# Nanobody substitutions at an alkylmercury lyase interface

The target was alkylmercury lyase from Streptomyces: MHHNAMNIELLIVPDCPNTRTAADHLHQELDRLDLRDVTFRTRTITSQAEAEAAHFTGSPTILIDGSDPFAEPGRAPGPTCRMYRAPEGLPGVPTANQLRGALADALRGEPVARHPDR

The starting binder was this nanobody, numbered sequentially along its chain: QVQLQESGGGLVQPGGSLRLSCAASGFTINRYLMGWVRQAPGEGREWVSAISAGAGDTYYADSVKGRFTIARDNVKNTLYLLMDSLKSDDTAVYYCARQYLDDPKNLKGVDYWGQGTQVTVSS

The predicted pose of the binder on its target:
Amino acid sequence: MHHNAMNIELLIVPDCPNTRTAADHLHQELDRLDLRDVTFRTRTITSQAEAEAAHFTGSPTILIDGSDPFAEPGRAPGPTCRMYRAPEGLPGVPTANQLRGALADALRGEPVARHPDR
Amino acid sequence: QVQLQESGGGLVQPGGSLRLSCAASGFTINRYLMGWVRQAPGEGREWVSAISAGAGDTYYADSVKGRFTIARDNVKNTLYLLMDSLKSDDTAVYYCARQYLDDPKNLKGVDYWGQGTQVTVSS
Repeated sequence: MHHNAMNIELLIVPDCPNTRTAADHLHQELDRLDLRDVTFRTRTITSQAEAEAAHFTGSPTILIDGSDPFAEPGRAPGPTCRMYRAPEGLPGVPTANQLRGALADALRGEPVARHPDR
Repeated sequence: QVQLQESGGGLVQPGGSLRLSCAASGFTINRYLMGWVRQAPGEGREWVSAISAGAGDTYYADSVKGRFTIARDNVKNTLYLLMDSLKSDDTAVYYCARQYLDDPKNLKGVDYWGQGTQVTVSS
């Protein structure tokens, strides 16, 4: 019995032009990883206060178990657009490959390993 | 090759019941928010009901709450709308809709529509 507790949220601003592509990437990569029971919820950020509470640094943001796998240190929260660093440029969404990596990492979980002697 | 095909509409008296079906192909309905949207003659499309991906949380417009039940059969890949206590105001074409976001009421998120099935409530 495995916990399928992976929680995915797609955080967006109203009328974000990149929303469809982000959603399509999520659907595609969840299918590719055969994660039949994992889905995502959408949350719309409409104010600076909401952005700050969610640590939302731009639309779209994908949270996996409450954490942004693509977080960039020093970015201020705000209900604005966002860009991602990718090998071929600065797209407005994580690439399918980047998202697959983040989802795969979440599936494995970073073990909290304590080596008594190491 | 995503297809949504509705059936089960028809003519019914006020107070009657109908079950609408939406057979989906080309995708697994459990992975998407699925919904029903209706359009009365000469009017815009009105959101009716939705069921979320995975967990299957259900949502209803106030106008149908308590009378309509949305359900999903993942084995048959089919969405249902069980309609009870029908009123003349429920007369409309009912569309099955797939949404690419988990945002039940936002029809801008619909990426595939069925052809529609007519429901007519008339004495």

All structures and binding effects here are computed predictions that experiments would have to confirm.

## CDR2, CDR3 and the contact with target His27

The short version for Ala53→Leu + Asp57→Gln + Leu101→Thr: worse predicted binding. In the starting binder, Ala53 lay against target Thr39, Asp57 formed a salt bridge with target Arg41, and Leu101 met target Thr19. The variant could not be placed reliably on the target. Added bulk, lost charge or reduced hydrophobic surface could each have contributed, and the starting design remained the parent sequence.

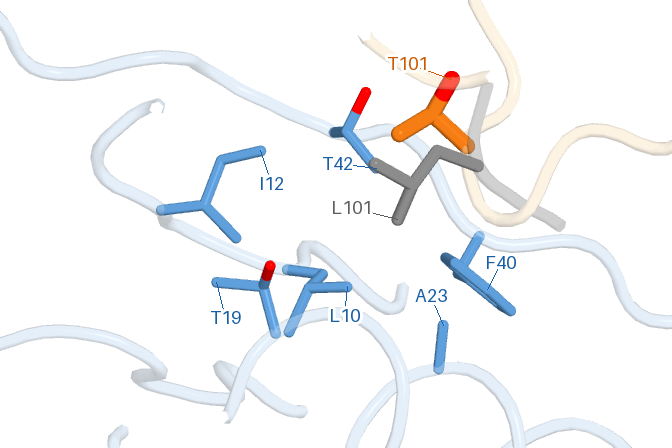
Leu101→Thr near target Thr19, Ala23 and Phe40, with the old side chain gray, the new one orange and target residues blue. These views use one predicted model apiece and draw its polar contacts as dashes; some don't hold up in repeat predictions, and the text doesn't count them.

In this model, Tyr32→Asn + Asp102→Thr appeared to leave the binder worse at binding the target. Tyr32 had rested on target His27, while Asp102 had paired with target Arg41 and hydrogen-bonded through its backbone to target Thr42. No dependable bound structure emerged, so the two effects could not be separated. Neither substitution was kept.

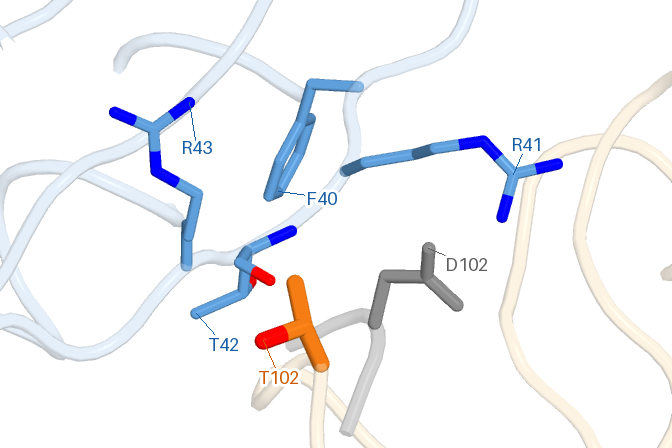
Asp102→Thr, overlaid on the parent's pose, beside target Arg41 and Thr42.

Incorporating Tyr32→Arg was predicted to leave affinity about the same. Arginine preserved the packing against target His27 and added a hydrogen bond to it. Elsewhere, binder Asp102 lost its hydrogen bond to target Thr42, and binder Asp111 traded a salt bridge with target Arg20 for proximity to the like-charged target Asp24. Gains and losses may have cancelled, and the parent sequence stood.

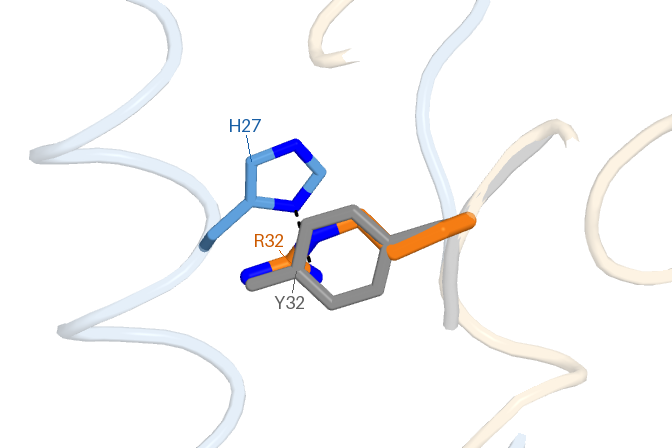
Tyr32→Arg beside target His27.

## CDR1 and CDR2 around the target's Asp37 loop

With Gly54→Val, the modelled association of binder and target seemed to improve. Glycine in CDR2 had only grazed target Thr39, whereas valine packed against both Asp37 and Thr39, plausibly filling space beside that loop. Binder Asp102 also engaged target Thr42 more fully, although binder Arg31 and Ala53 lost some packing. This variant became the parent sequence.

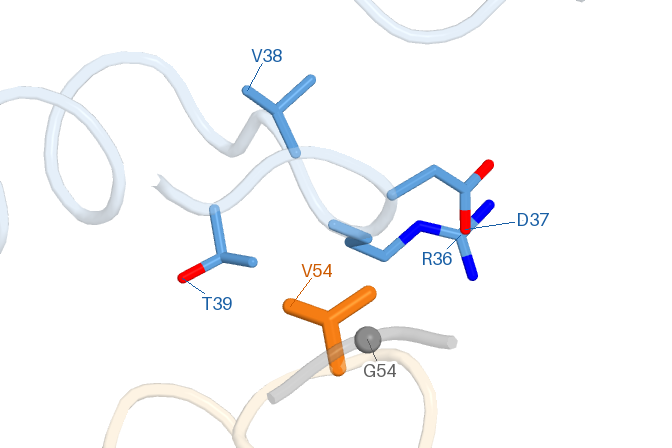
Gly54→Val beside target Asp37 and Thr39.

The short version for Tyr32→Arg on this new parent: likely no change in computed binding. Arginine again packed against and hydrogen-bonded to target His27, now adding a salt bridge with target Asp31. However, binder Arg31 lost contacts with target Leu30 and Val38 and approached the positive target Arg36, which may have offset the gain. The substitution was not retained.

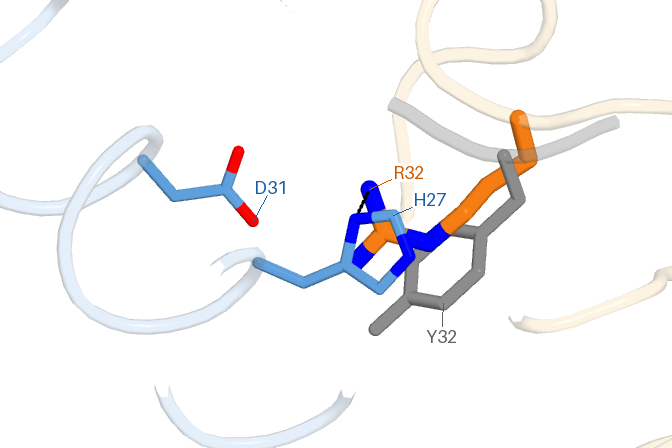
Tyr32→Arg with target His27 and Asp31.

In this model, Asn30→Tyr + Tyr32→Arg appeared to make the nanobody better at binding. Asn30 had scarcely reached target Arg36, but the longer tyrosine hydrogen-bonded to target Asp37. Arg32 maintained the packing on target His27. Because Tyr32→Arg alone had been neutral, Tyr30 probably supplied the gain, though it may have needed Arg32 alongside it. Both entered the parent sequence.

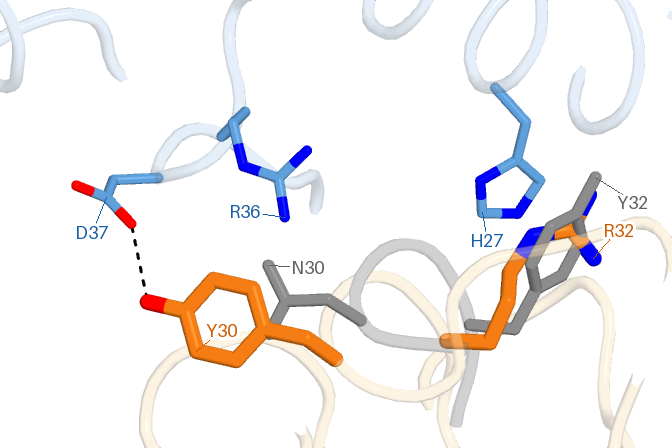
Asn30→Tyr and Tyr32→Arg with target His27, Arg36 and Asp37.

Incorporating Tyr30→Ser + Arg32→Tyr + Val54→Gly was predicted to reduce affinity sharply. The hydrogen bond from Tyr30 and the packing from Val54 both vanished, leaving serine and glycine just brushing target Thr39. Tyr32 still lay against target His27, and binder Asp111 regained its salt bridge with target Arg20. Since exchanging Tyr and Arg at 32 had mattered little, lost contact with the target loop was the likelier cause. The variant was discarded.

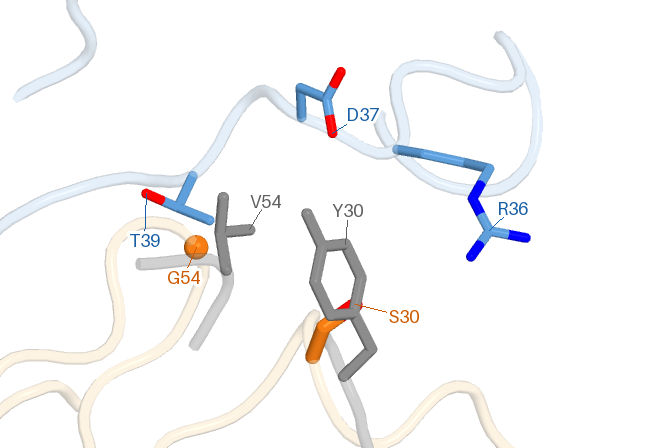
Val54→Gly and Tyr30→Ser near target Arg36, Asp37 and Thr39.

With Tyr30→Gly + Arg31→Phe + Tyr100→Gly, the computed association seemed to deteriorate greatly. Tyr30 had bonded to target Asp37, while Arg31 had made a salt bridge with target Asp31 and hydrogen bonds to the backbone of target Leu35 and Arg36. In CDR3, Tyr100 had covered Thr19, Arg20 and Ala23 of the target helix. Phenylalanine cannot reproduce arginine's polar bonds, nor glycine an aromatic surface, but the variant's placement was too uncertain to assign blame. The parent sequence was unchanged.

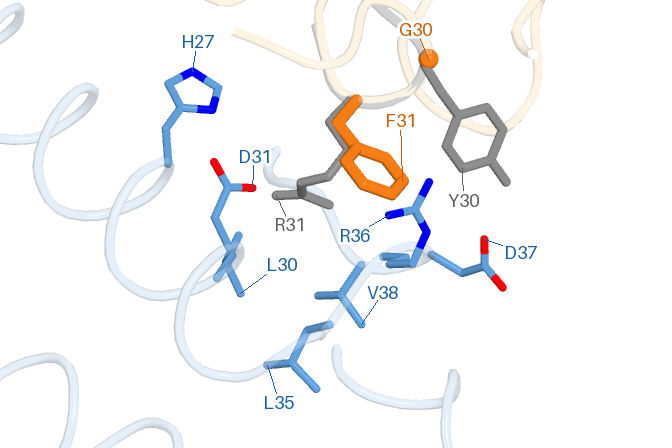
Arg31→Phe and Tyr30→Gly, overlaid on the parent's pose, near target Asp31, Leu35, Arg36 and Asp37.

## CDR3 along the target's helix and strand

The short version for Asn106→Asp: better predicted binding. Neither residue made a lasting contact with the target, and the only addition was packing between binder Tyr30 and target Arg36. The contacts did not clearly explain the improvement. Asp106 was carried forward.

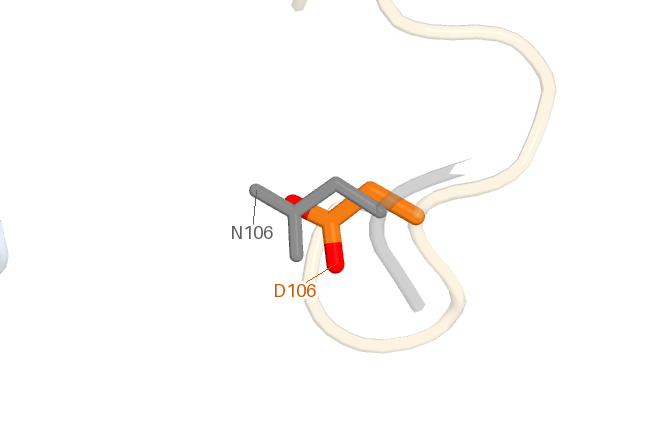
Asn106→Asp, with no target residue close enough to be drawn.

In this model, Val54→Asn + Tyr100→Glu appeared to leave the binder far worse at binding. Val54 had sat against target Asp37 and Thr39, and Tyr100 against target Arg20 and Ala23. No reliable arrangement was found for the variant. More polar side chains may have suited these packing sites poorly, and glutamate may have been repelled by target Asp24. Both substitutions were dropped.

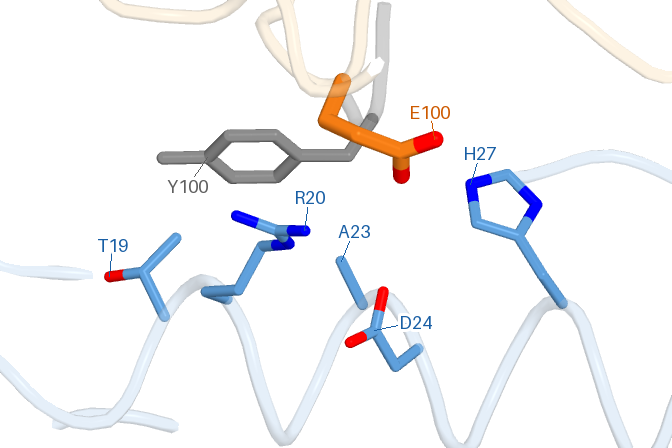
Tyr100→Glu, overlaid on the parent's pose, near target Arg20, Ala23 and Asp24.

Incorporating Asp102→Asn was predicted to lower affinity. Aspartate had packed against target Arg41 and Thr42, hydrogen-bonding to the latter's side chain and backbone. Asparagine turned instead to target Thr39 and Phe40, and binder Arg31 lost a salt bridge with target Asp34. In this parent, the carboxylate may have helped hold CDR3 against the strand. Asp102 stayed.

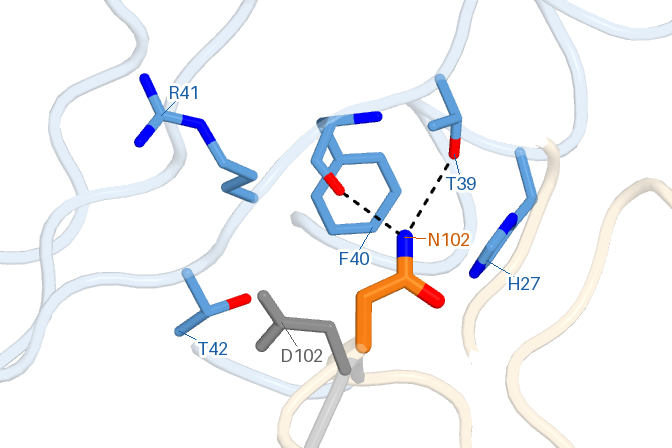
Asp102→Asn beside target Thr39, Phe40, Arg41 and Thr42.

With Asp102→Asn + Lys105→Ile + Gly109→Tyr, the modelled association seemed to strengthen. Asn102 only skimmed target Thr39 and Phe40, position 105 had no persistent contact before or after, and Tyr109 just reached target Ile12. The unchanged binder Asp103, however, took over packing against target Arg41 and hydrogen bonding to target Thr42. Since Asn102 alone had been unfavorable, one or both companions probably helped CDR3 settle differently. All three joined the parent sequence.

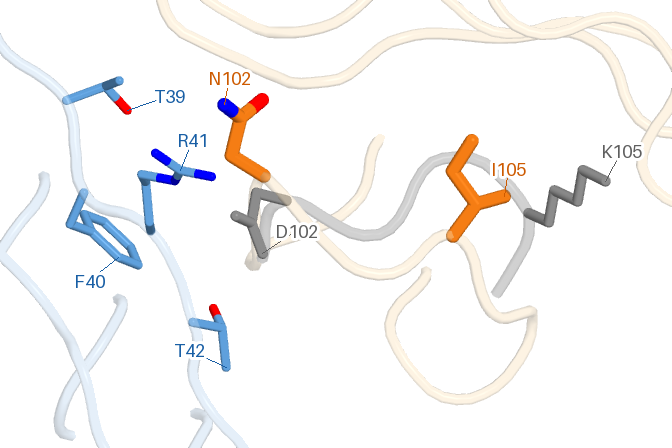
Asp102→Asn and Lys105→Ile with target Thr39, Phe40, Arg41 and Thr42.

The short version for Asp103→Leu: much worse predicted binding. Leucine kept the hydrogen bond from its own backbone to target Thr42, but lost the side-chain bond to that residue's backbone and the packing against target Arg41 and Thr42. A hydrocarbon side chain cannot accept a hydrogen bond, which supported the inference that Asp103 had become a polar anchor. The parent sequence kept it.

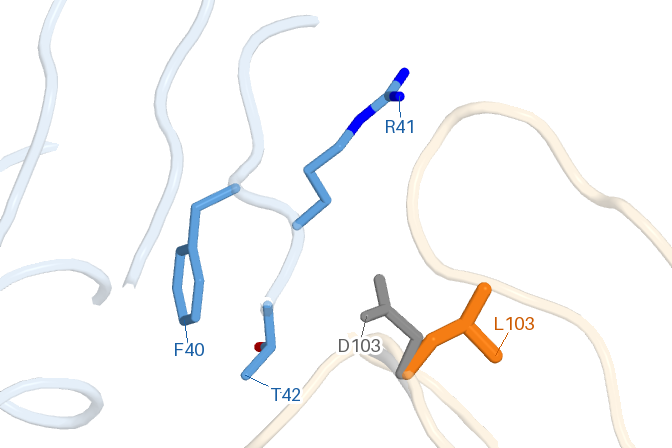
Asp103→Leu beside target Phe40, Arg41 and Thr42.

## Target His27 and Thr19 on the helix

In this model, Arg32→Asn appeared to make the nanobody a weaker binder. Arginine had both packed against and hydrogen-bonded to target His27, whereas asparagine hardly reached it. Given the similar results for tyrosine and arginine, reach probably mattered more than charge here. Arg32 remained.

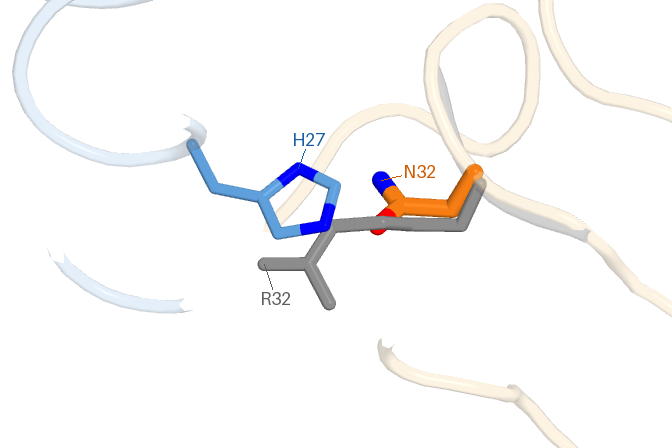
Arg32→Asn beside target His27.

Incorporating Leu101→Ser was predicted to reduce affinity. Leucine had leaned on target Thr19, while serine contacted target Phe40. Binder Asn102 gained contacts from target Thr39 to Arg41, but binder Asp103 lost the hydrogen bond from its backbone to target Thr42, and binder Lys108 lost its salt bridge with target Asp15. Leucine's hydrophobic bulk may therefore have helped position the whole loop, and it was retained.

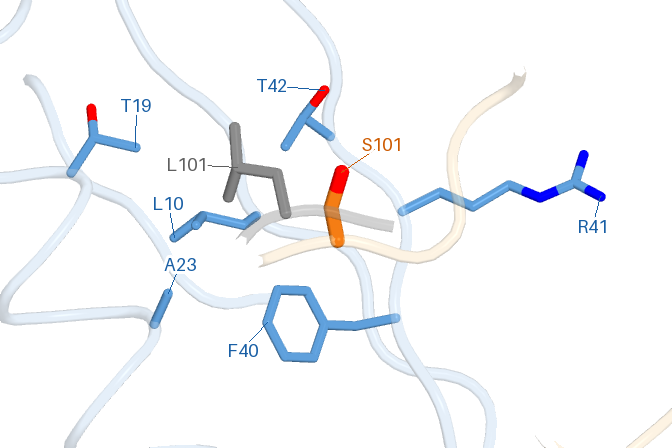
Leu101→Ser near target Thr19, Phe40 and Thr42.

## The whole interface

The best design carried Asn30→Tyr + Tyr32→Arg + Gly54→Val + Asp102→Asn + Lys105→Ile + Asn106→Asp + Gly109→Tyr. Its predicted binding was far better than that of the starting nanobody, and its interface was modelled with confidence.

Its sequence was: QVQLQESGGGLVQPGGSLRLSCAASGFTIYRRLMGWVRQAPGEGREWVSAISAVAGDTYYADSVKGRFTIARDNVKNTLYLLMDSLKSDDTAVYYCARQYLNDPIDLKYVDYWGQGTQVTVSS

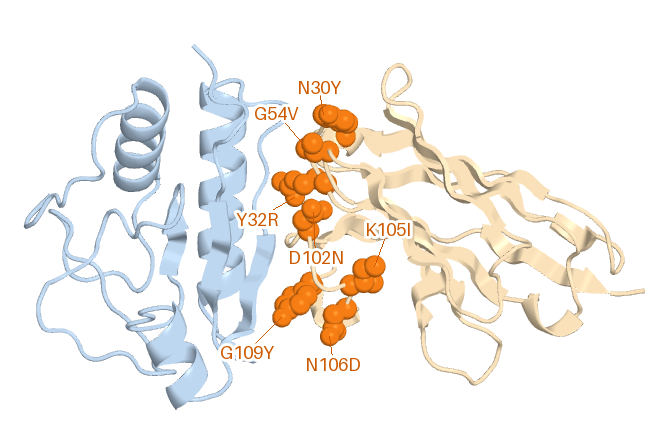
The final complex, with the target pale blue, the binder pale orange and side chains that differ from the start as orange spheres.

The predictions favored a binder that engaged the target's loop, helix and strand together. At the loop, they favored a long hydrogen-bonding side chain at binder position 30 and a compact hydrophobic one at 54, both meeting target Asp37. Along the helix, they favored Arg31 opposite target Asp31, a large residue at 32 against target His27, aromatic Tyr100 over target Arg20 and Ala23, and hydrophobic Leu101 on target Thr19. Binder Arg31 and Tyr100 were only changed in combinations, so their individual importance was less certain. At the strand, the preferred designs offered target Thr42 an aspartate, from position 102 or 103 depending on the surrounding sequence.

The predictions disfavored shrinking these side chains, making the hydrophobic ones polar, or removing the strand-facing aspartate without another to take its place. An extra hydrogen bond or salt bridge did not guarantee better computed binding when other contacts shifted with it.